The target is an ABC transporter substrate-binding protein from Campylobacter, possibly just one domain of it.

Target sequence: KSYEAAGGGTYFDYEIKLSGGANAANFGGFRILNKEEILAQNPDVILFSNFDELTPQDFFNDKILKNVKAVKQKAVYKMPLGGDMWEPPTGESHLGWAWFSVLFSGQAHINLKDEMKKSYKLLYDYDLSGDEIAQILRFDLNGESKFYELFR

Starting minibinder, 90 residues: MPKVFAFQGKGNGYFDDEDDDDDSFLDFIYNFLDDPEDKKVAEKLKELLKKYVSGEGADPEEVFEFMVKLSKIIYELLKNNPDFYDEVYR

Structure prediction before any mutation:
């Protein structure tokens, strides 16, 4: 498996920093890391793009990566997937920002579910259901992750 | 400030600027803006980003307000500007 991390100058970097996070990548652009490099940086949070096949379970089950702080604390997340992705620049980017902001702070200072409903009505003339919200937020993959109860 | 790795896999289809400055995306999108009000949104987000990078932090409701505005700008640019689309998803 390949662990290609987003560093400086990427959109991920921008959203991480605007949401109160610090990028563990000390390089610009994208670079493939090995497991030892990931463990050495010992991040508090790990995110997986929808272009990546990695899931939180891949890290929970790995002999080396299970020792990373983020993995021990279950702060490992697959990015939501709605009408569009939340990790590149899209019309849903503000929802991505809100999601990061809640998870990085542990504070539900933005009601993400309400904002999802408003945005989908505005963008798509579509009334999101609670089950659809759970699917978009990837509760199947993220439901036991740190702070995910804040989205129930 | 949590320390974060974000994994993209095969790193295609995302914005990546040769300049790795914190506000590189906002400088990039600014070049595509004609409306002075849209330019103000980018300028305000640069100000808010600076507060987060310095460790000062910012009001999340204010950041969200401007992220909503930025998302509308991005939506319209992706729809109407093939050069913008190609740069974001190259």
């Amino acid at each position: 498996k390949s662990y290609e991390a987003a560093g400086g100058g990427t959109y991920f970097d921008y959203e991480i920093k605007l949401s109160g996070g610090a990028n563990a990548a000390n390089f610009g652009g994208f670079r493939i890391l090995n497991k030892e490099e990931i463990l050495a940086q010992n991040p508090d949070v790990i995110l997986f793009s929808n272009f990546d096949e990695l899931t939180p379970q891949d890290f929970f089950n790995d002999k080396i990566l299970k020792n990373v702080k983020a993995v021990k604390q279950k702060a490992v997340y697959k990015m939501p997937l709605g009408g569009d992705m939340w990790e590149p620049p899209t019309g849903e980017s503000h929802l991505g920002w809100a999601w990061f902001s809640v998870l990085f702070s542990g504070q539900a200072h933005i009601n993400l579910k309400d904002e999802m409903k408003k945005s989908y009505k505005l963008l798509y003339d579509y009334d999101l259901s609670g089950d659809e919200i759970a699917q978009i937020l990837r509760f199947d993959l993220n439901g036991e992750s740190k702070f995910y109860e804040l989205f129930r | 400030m949590p320390k974060v790795f974000a994994f993209q896999g095969k790193g295609n289809g995302y914005f990546d600027d040769e300049d790795d400055d914190d506000d590189s995306f906002l400088d990039f999108i600014y070049n595509f803006l004609d409306d002075p009000e849209d330019k103000k949104v980018a300028e305000k987000l640069k100000e808010l980003l600076k507060k987060y990078v310095s460790g000062e932090g910012a009001d999340p409701e204010e950041v969200f307000e401007f992220m909503v505005k930025l998302s509308k700008i991005i939506y319209e640019l992706l729809k109407n500007n093939p050069d913008f689309y190609d740069e974001v998803y190259r």

All structures here are computer predictions, and effects on binding are inferred from them rather than measured.

The binder's opening strand, Lys3 to Phe7, pairs with the target's backbone around Val45 to Ser49. An acidic loop follows, and the binder's helices rest against the target's Tyr14, Leu18, His94 and Trp97. Each trial edits the reference, the best binder so far, and its edits are kept only if it does better.

Should I worry that Lys10Tyr/Leu45Ala might wreck binding?

Yes, binding is predicted to worsen greatly. In the binder's loop, Lys10 only grazes the target's Glu4, and tyrosine adds a faint touch on Phe51. In the second helix, alanine loses leucine's marginal contact with the target's Tyr14 and Leu18. Such small changes do not explain the drop.

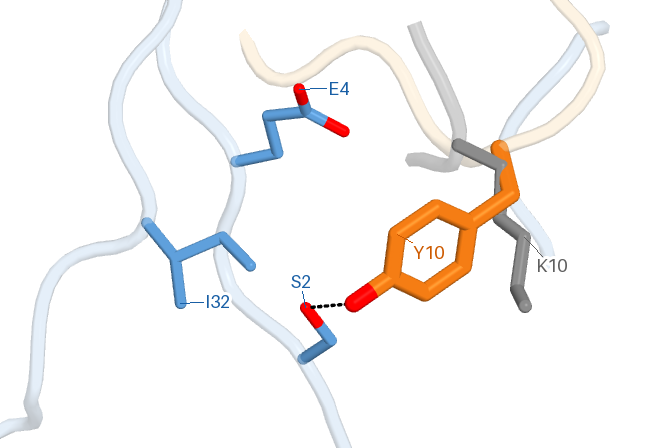
Lys10Tyr near the target's Ser2, Glu4 and Ile32, with the old side chain gray, the new one orange and target residues blue. Here and below, any dashes link polar atoms that lie close in one sampled model; only those that persist from model to model count as bonds in the text.

What is the effect of Gly11Arg/Phe15Glu?

Negative, by prediction. Arg11 reaches the target's Phe51, but Glu15 gives up the contact phenylalanine made with the target's Gly9. Trading a ring for another charge may suit this acidic loop poorly, though losing glycine's flexibility could also matter.

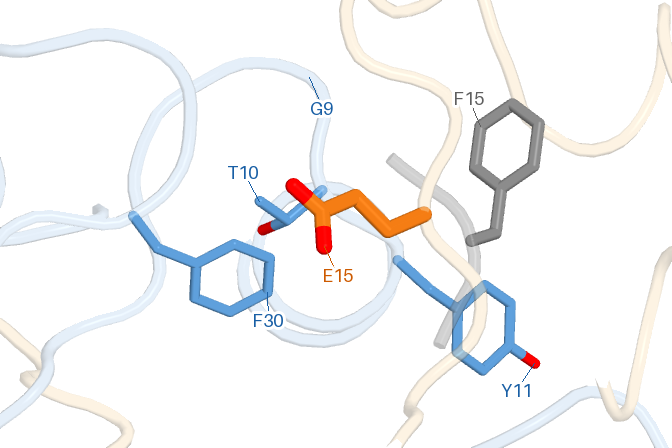
Phe15Glu near the target's Gly9, Tyr11 and Phe30.

Does Phe5Trp/Pro60Ala/Phe64Asn strengthen or weaken the complex?

Neither, in the model. On the strand, Trp5 keeps phenylalanine's contacts and adds the target's Phe27 and a hydrogen bond to the Ile38 backbone. In the third helix, Ala60 gains the target's Ile110, while Asn64 loses His94 and Ala98 but hydrogen-bonds to Glu115. Gains and losses may cancel.

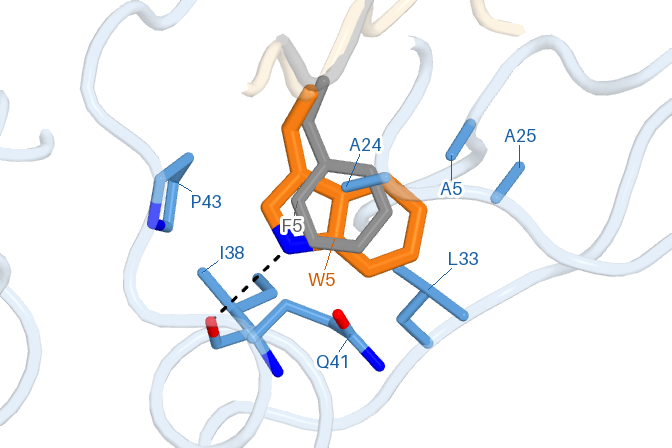
Phe5Trp among the target's Leu33, Ile38 and Pro43.

Is Leu26Ile/Val53Ile/Pro60Ile bad news for binding?

Yes, predicted binding suffers. Ile60 gains the target's Trp97 and Ile53 shifts from its Lys17 to Leu18, but Ile26, in the first helix, loses its Tyr14. Two other binder residues also lose contacts on that target helix, suggesting a poorer fit despite similar greasiness.

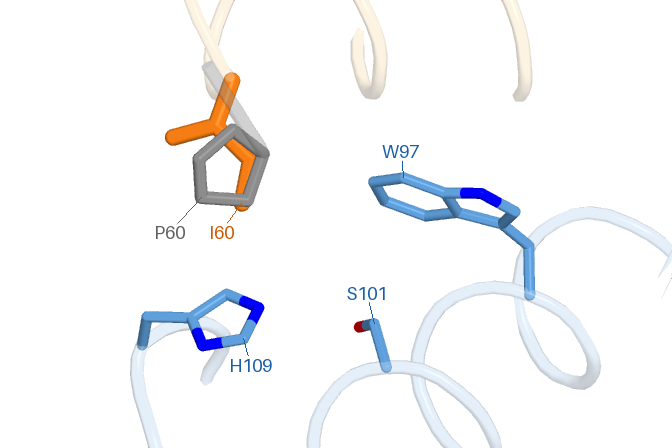
Pro60Ile beside the target's Trp97 and His109.

Is there reason to fear Phe7Tyr/Asp16Glu/Leu70Arg?

Yes, binding is expected to fall sharply. Tyr7 hydrogen-bonds to the target's Ser2 backbone but leaves Ala5, Ile38, Ile46 and Phe59, perhaps because its hydroxyl suits that oily pocket badly. Arg70 trades packing on the target's Tyr14 for a salt bridge with Asp84, and Glu16 loses aspartate's faint contacts. Blame cannot be apportioned.

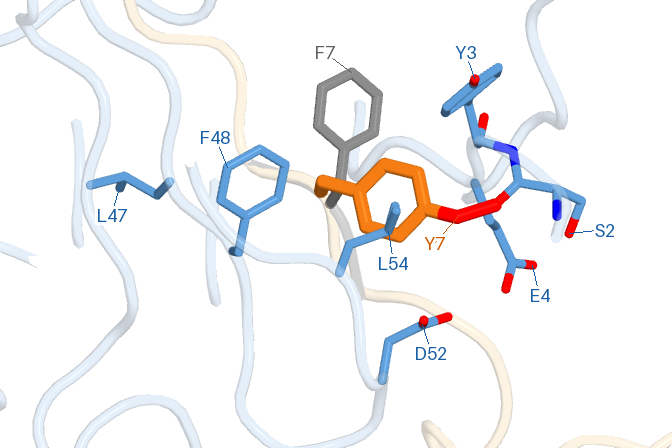
Phe7Tyr near the target's Ser2, Phe48 and Asp52.

What does Pro2Thr/Phe5Trp/Asp22Asn do to binding?

Harm, and the predicted loss is large. Trp5 sits as it did in the earlier neutral trial, which casts suspicion on the other edits. Neutral Asn22 loses the loop's salt bridge to the target's Lys17. Thr2 leaves the target's Gly21, though it gains Val45 and a hydrogen bond to the Phe104 backbone.

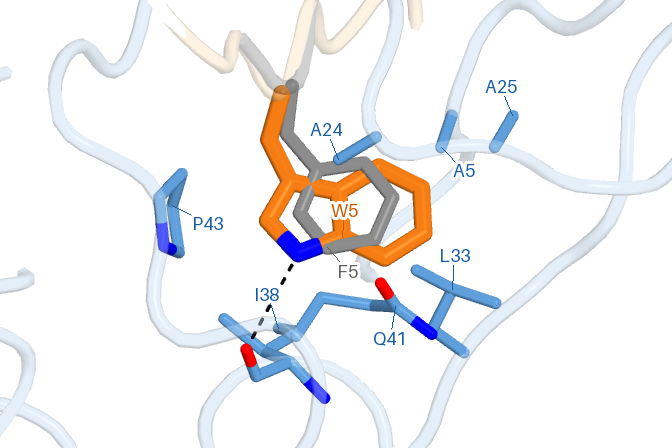
Phe5Trp with the target's Ala24, Ile38 and Gln41.

Is the complex stronger or weaker with Val4Ile/Met67Leu?

Much weaker, the prediction says. Ile4 keeps valine's strand contacts and adds the target's Gly21. Met67, in the third helix, spans the target's Tyr14, Leu18, Ser93, His94 and Trp97, whereas leucine holds only Trp97. Methionine's flexible reach is plausibly missed, though Ile4 is not cleared.

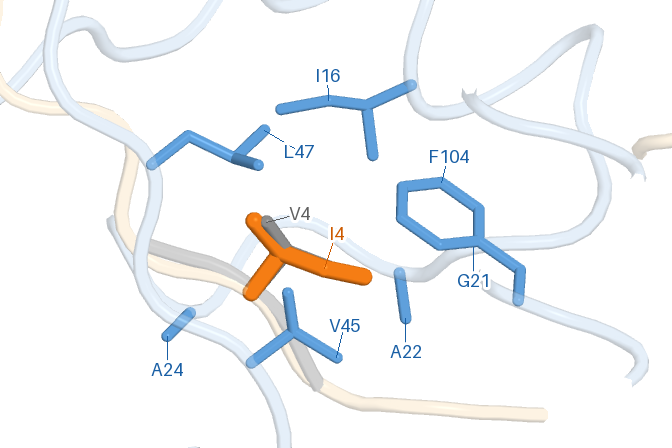
Val4Ile among the target's Ile16, Val45 and Leu47.

Frankly, does Phe5Tyr/Tyr14Glu spell trouble?

No, predicted binding stays about level. Tyr5 reproduces phenylalanine's contacts, so this site seems to accept various rings. In the loop, Glu14 settles against the target's Gly29 and Phe30, the latter of which tyrosine only brushed, without evident benefit.

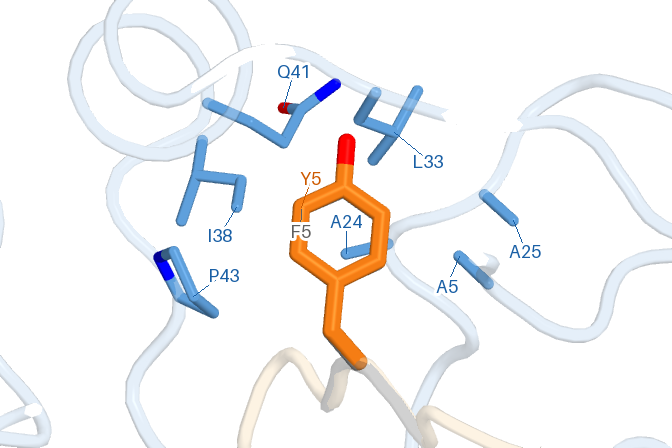
Phe5Tyr near the target's Leu33, Ile38 and Pro43.

Could Pro2Val/Leu48Ile ruin binding?

No, it seems to leave modelled binding alone. Val2 keeps the backbone hydrogen bond to the target's Ala22 and exchanges Gly21 for Asp44 and Val45. Helical position 48 only skims the target's Leu18 with either side chain.

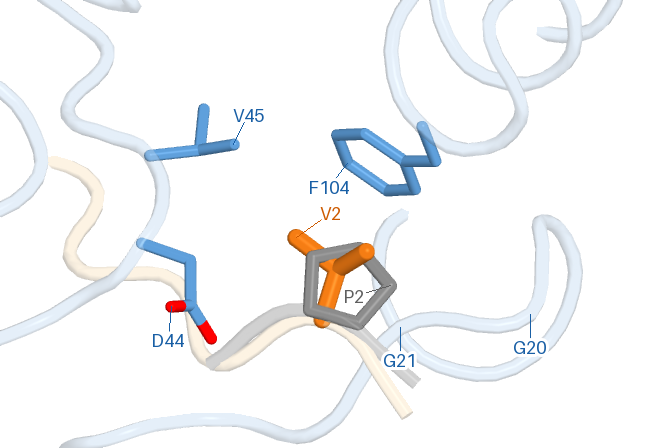
Pro2Val near the target's Asp44, Val45 and Phe104.

How would you sum up the effect of Asp16Glu/Asp17Ser?

Positive, as computed, and this becomes the reference. Both loop aspartates were hardly engaged. Now the longer Glu16 lies against the target's Phe30, and Ser17 forms a backbone hydrogen bond with its Gly9. The binder's Tyr14 also gains the target's Met85. One charge fewer may help the loop settle, but neither edit is tested alone.

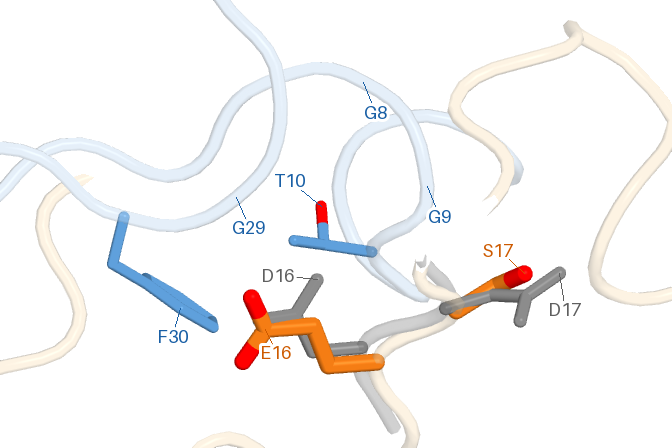
Asp16Glu/Asp17Ser beside the target's Gly9 and Phe30.

Does Val4Ile/Ala6Val/Val63Lys tighten or loosen the complex?

It is predicted to loosen it greatly. On the strand, Ile4 keeps the same partners and Val6 adds the target's Ile16. In the third helix, Lys63 loses valine's packing on the target's Leu18 and Trp97. A charge probably fits that hydrophobic spot badly, although the bulkier strand could contribute.

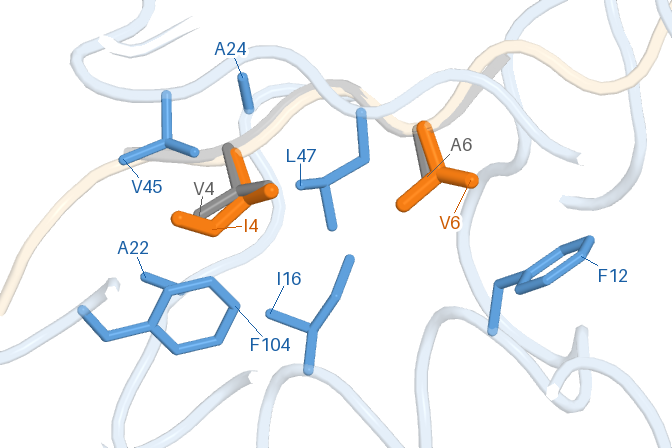
Val4Ile/Ala6Val near the target's Phe12, Ile16 and Leu47.

Is Ser17Asn/Val68Tyr bad news?

No, the predicted news is neutral. Asn17 packs less against the target's Gly9 but retains the hydrogen bond, which uses only backbone atoms. Helical Tyr68 meets the target's His94 as valine did, finding no new partner for its bulk.

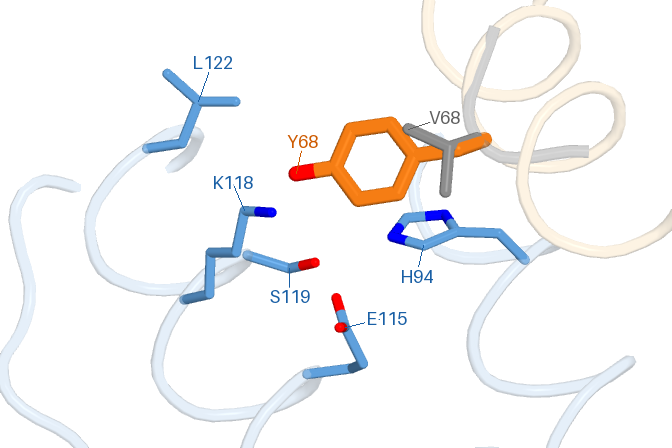
Val68Tyr near the target's His94 and Glu115.

Should Glu16Gln/Glu61Asn make me nervous?

No, little change in binding is expected. Gln16 stays on the target's Phe30 and adds Gly29, suggesting that this contact needs no charge. Helical position 61 remains on the fringe of the target's His109 and Ile110.

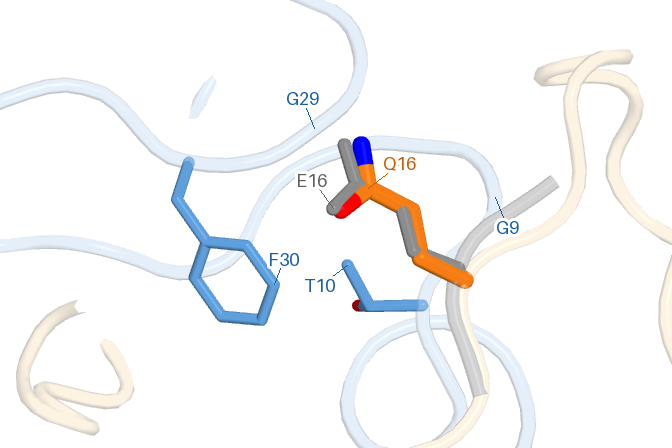
Glu16Gln beside the target's Gly29 and Phe30.

Briefly, what is the effect of Met1Ile/Val63Arg?

Strongly negative, in the prediction. At the binder's tip, Ile1 adds the target's Gly21. Arg63 hydrogen-bonds to the target's Leu18 backbone but abandons valine's packing on Leu18 and Trp97, and the loop loses its bond to Gly9. As with lysine, a long, charged side chain at 63 is the likely problem.

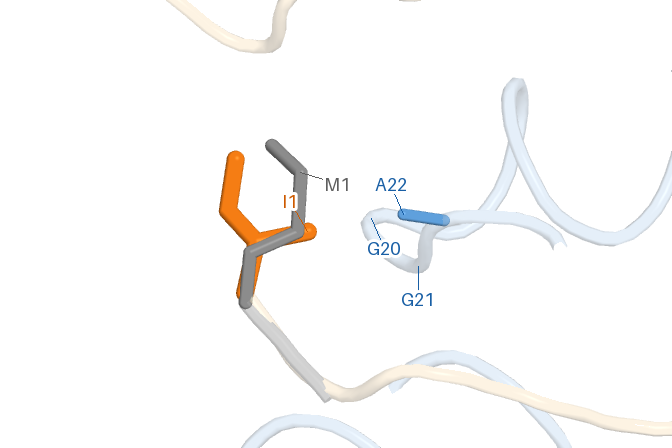
Met1Ile near the target's Gly21 and Ala22.

Will Phe5Tyr/Phe7Leu/Val53Ala strengthen or weaken binding?

It is computed to do neither. Tyr5 again mimics phenylalanine, and Ala53 lets go of the target's Lys17. Leu7 touches less than phenylalanine but, unlike tyrosine, stays with the target's Ala5, Ile46 and Phe59. Filling that pocket with something nonpolar may matter more than having a ring.

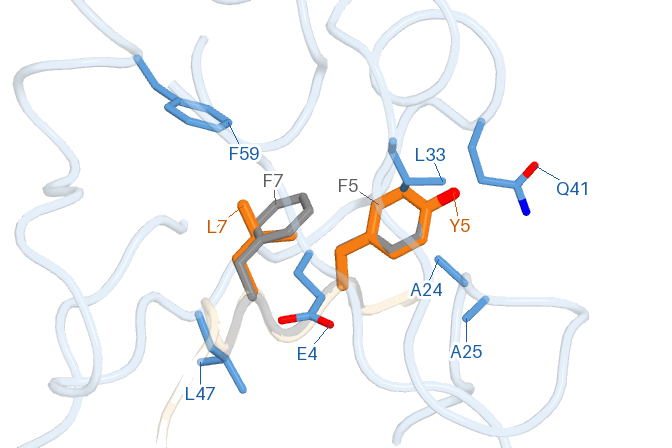
Phe5Tyr/Phe7Leu near the target's Leu33, Leu47 and Phe59.

Honestly, does Tyr14Phe/Asp20Thr/Tyr52Gln hurt?

No, predicted binding rises, making this the reference. Phe14 keeps the target's Phe51, Met85 and Pro88 and adds Glu87. Thr20 holds the target's Gly8 and Gly28 as aspartate did, minus the charge. Helical Gln52 leaves the target's Gly20 but hydrogen-bonds to the Leu18 backbone. Any of these could be helping.

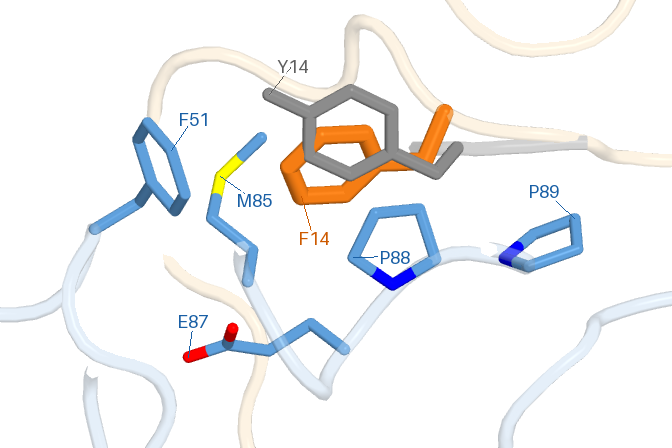
Tyr14Phe among the target's Phe51, Met85, Glu87 and Pro88.

Might Thr20Val/Ser71Leu wreck binding?

Yes, a steep decline is predicted, so both edits are dropped. Val20 loses the target's Gly8 and Gly28. In the third helix, Ser71 hydrogen-bonds to the target's His94 side chain and the backbone of Ser93 and His94. Leucine cannot, and instead packs against His94, Ala98 and Ile110. Both edits remove a hydroxyl, and the lost bonds at 71 seem the likelier cost.

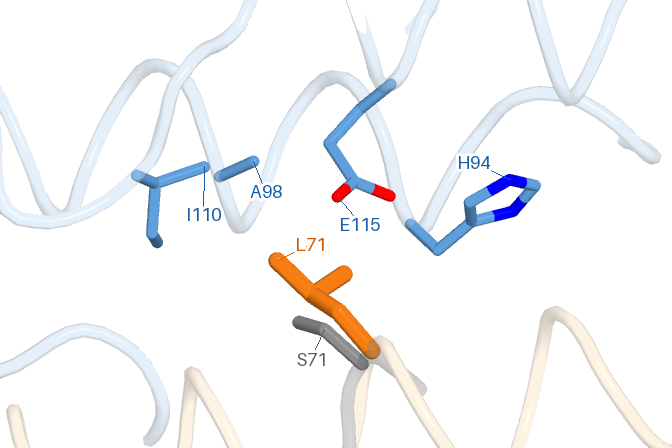
Ser71Leu near the target's His94, Ala98 and Ile110, with the old binder laid onto the new pose.

The best design overall carries Tyr14Phe/Asp16Glu/Asp17Ser/Asp20Thr/Tyr52Gln. It has a confidently modelled interface and is predicted to bind better than the start.

Final sequence: MPKVFAFQGKGNGFFESEDTDDDSFLDFIYNFLDDPEDKKVAEKLKELLKKQVSGEGADPEEVFEFMVKLSKIIYELLKNNPDFYDEVYR

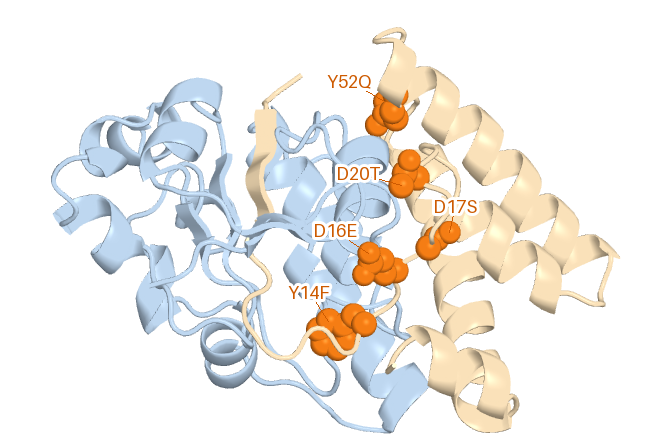
The final complex, target pale blue and binder pale orange, with side chains that differ from the start as orange spheres.

What does this target want from a binder?

The predictions favor a paired strand with an aromatic ring at binder position 5, a nonpolar side chain at 7, and small Val4 and Ala6. On the helices, they favor compact, hydrophobic Val63 and flexible Met67 against the target's Leu18 and Trp97, Leu26 against its Tyr14, and Ser71 bonding to its His94. Binder Gln52 offers a polar group to the target's backbone.

In the binder's loop, they favor fewer aspartates, with rings at 14 and 15, glutamate or glutamine at 16, and small polar residues at 17 and 20, while Asp22 keeps its salt bridge to the target's Lys17. They argue against positive charge at 63, tyrosine at 7, leucine at 67 or 71, and isoleucine at 4. Since every trial combines edits, these preferences remain inferences.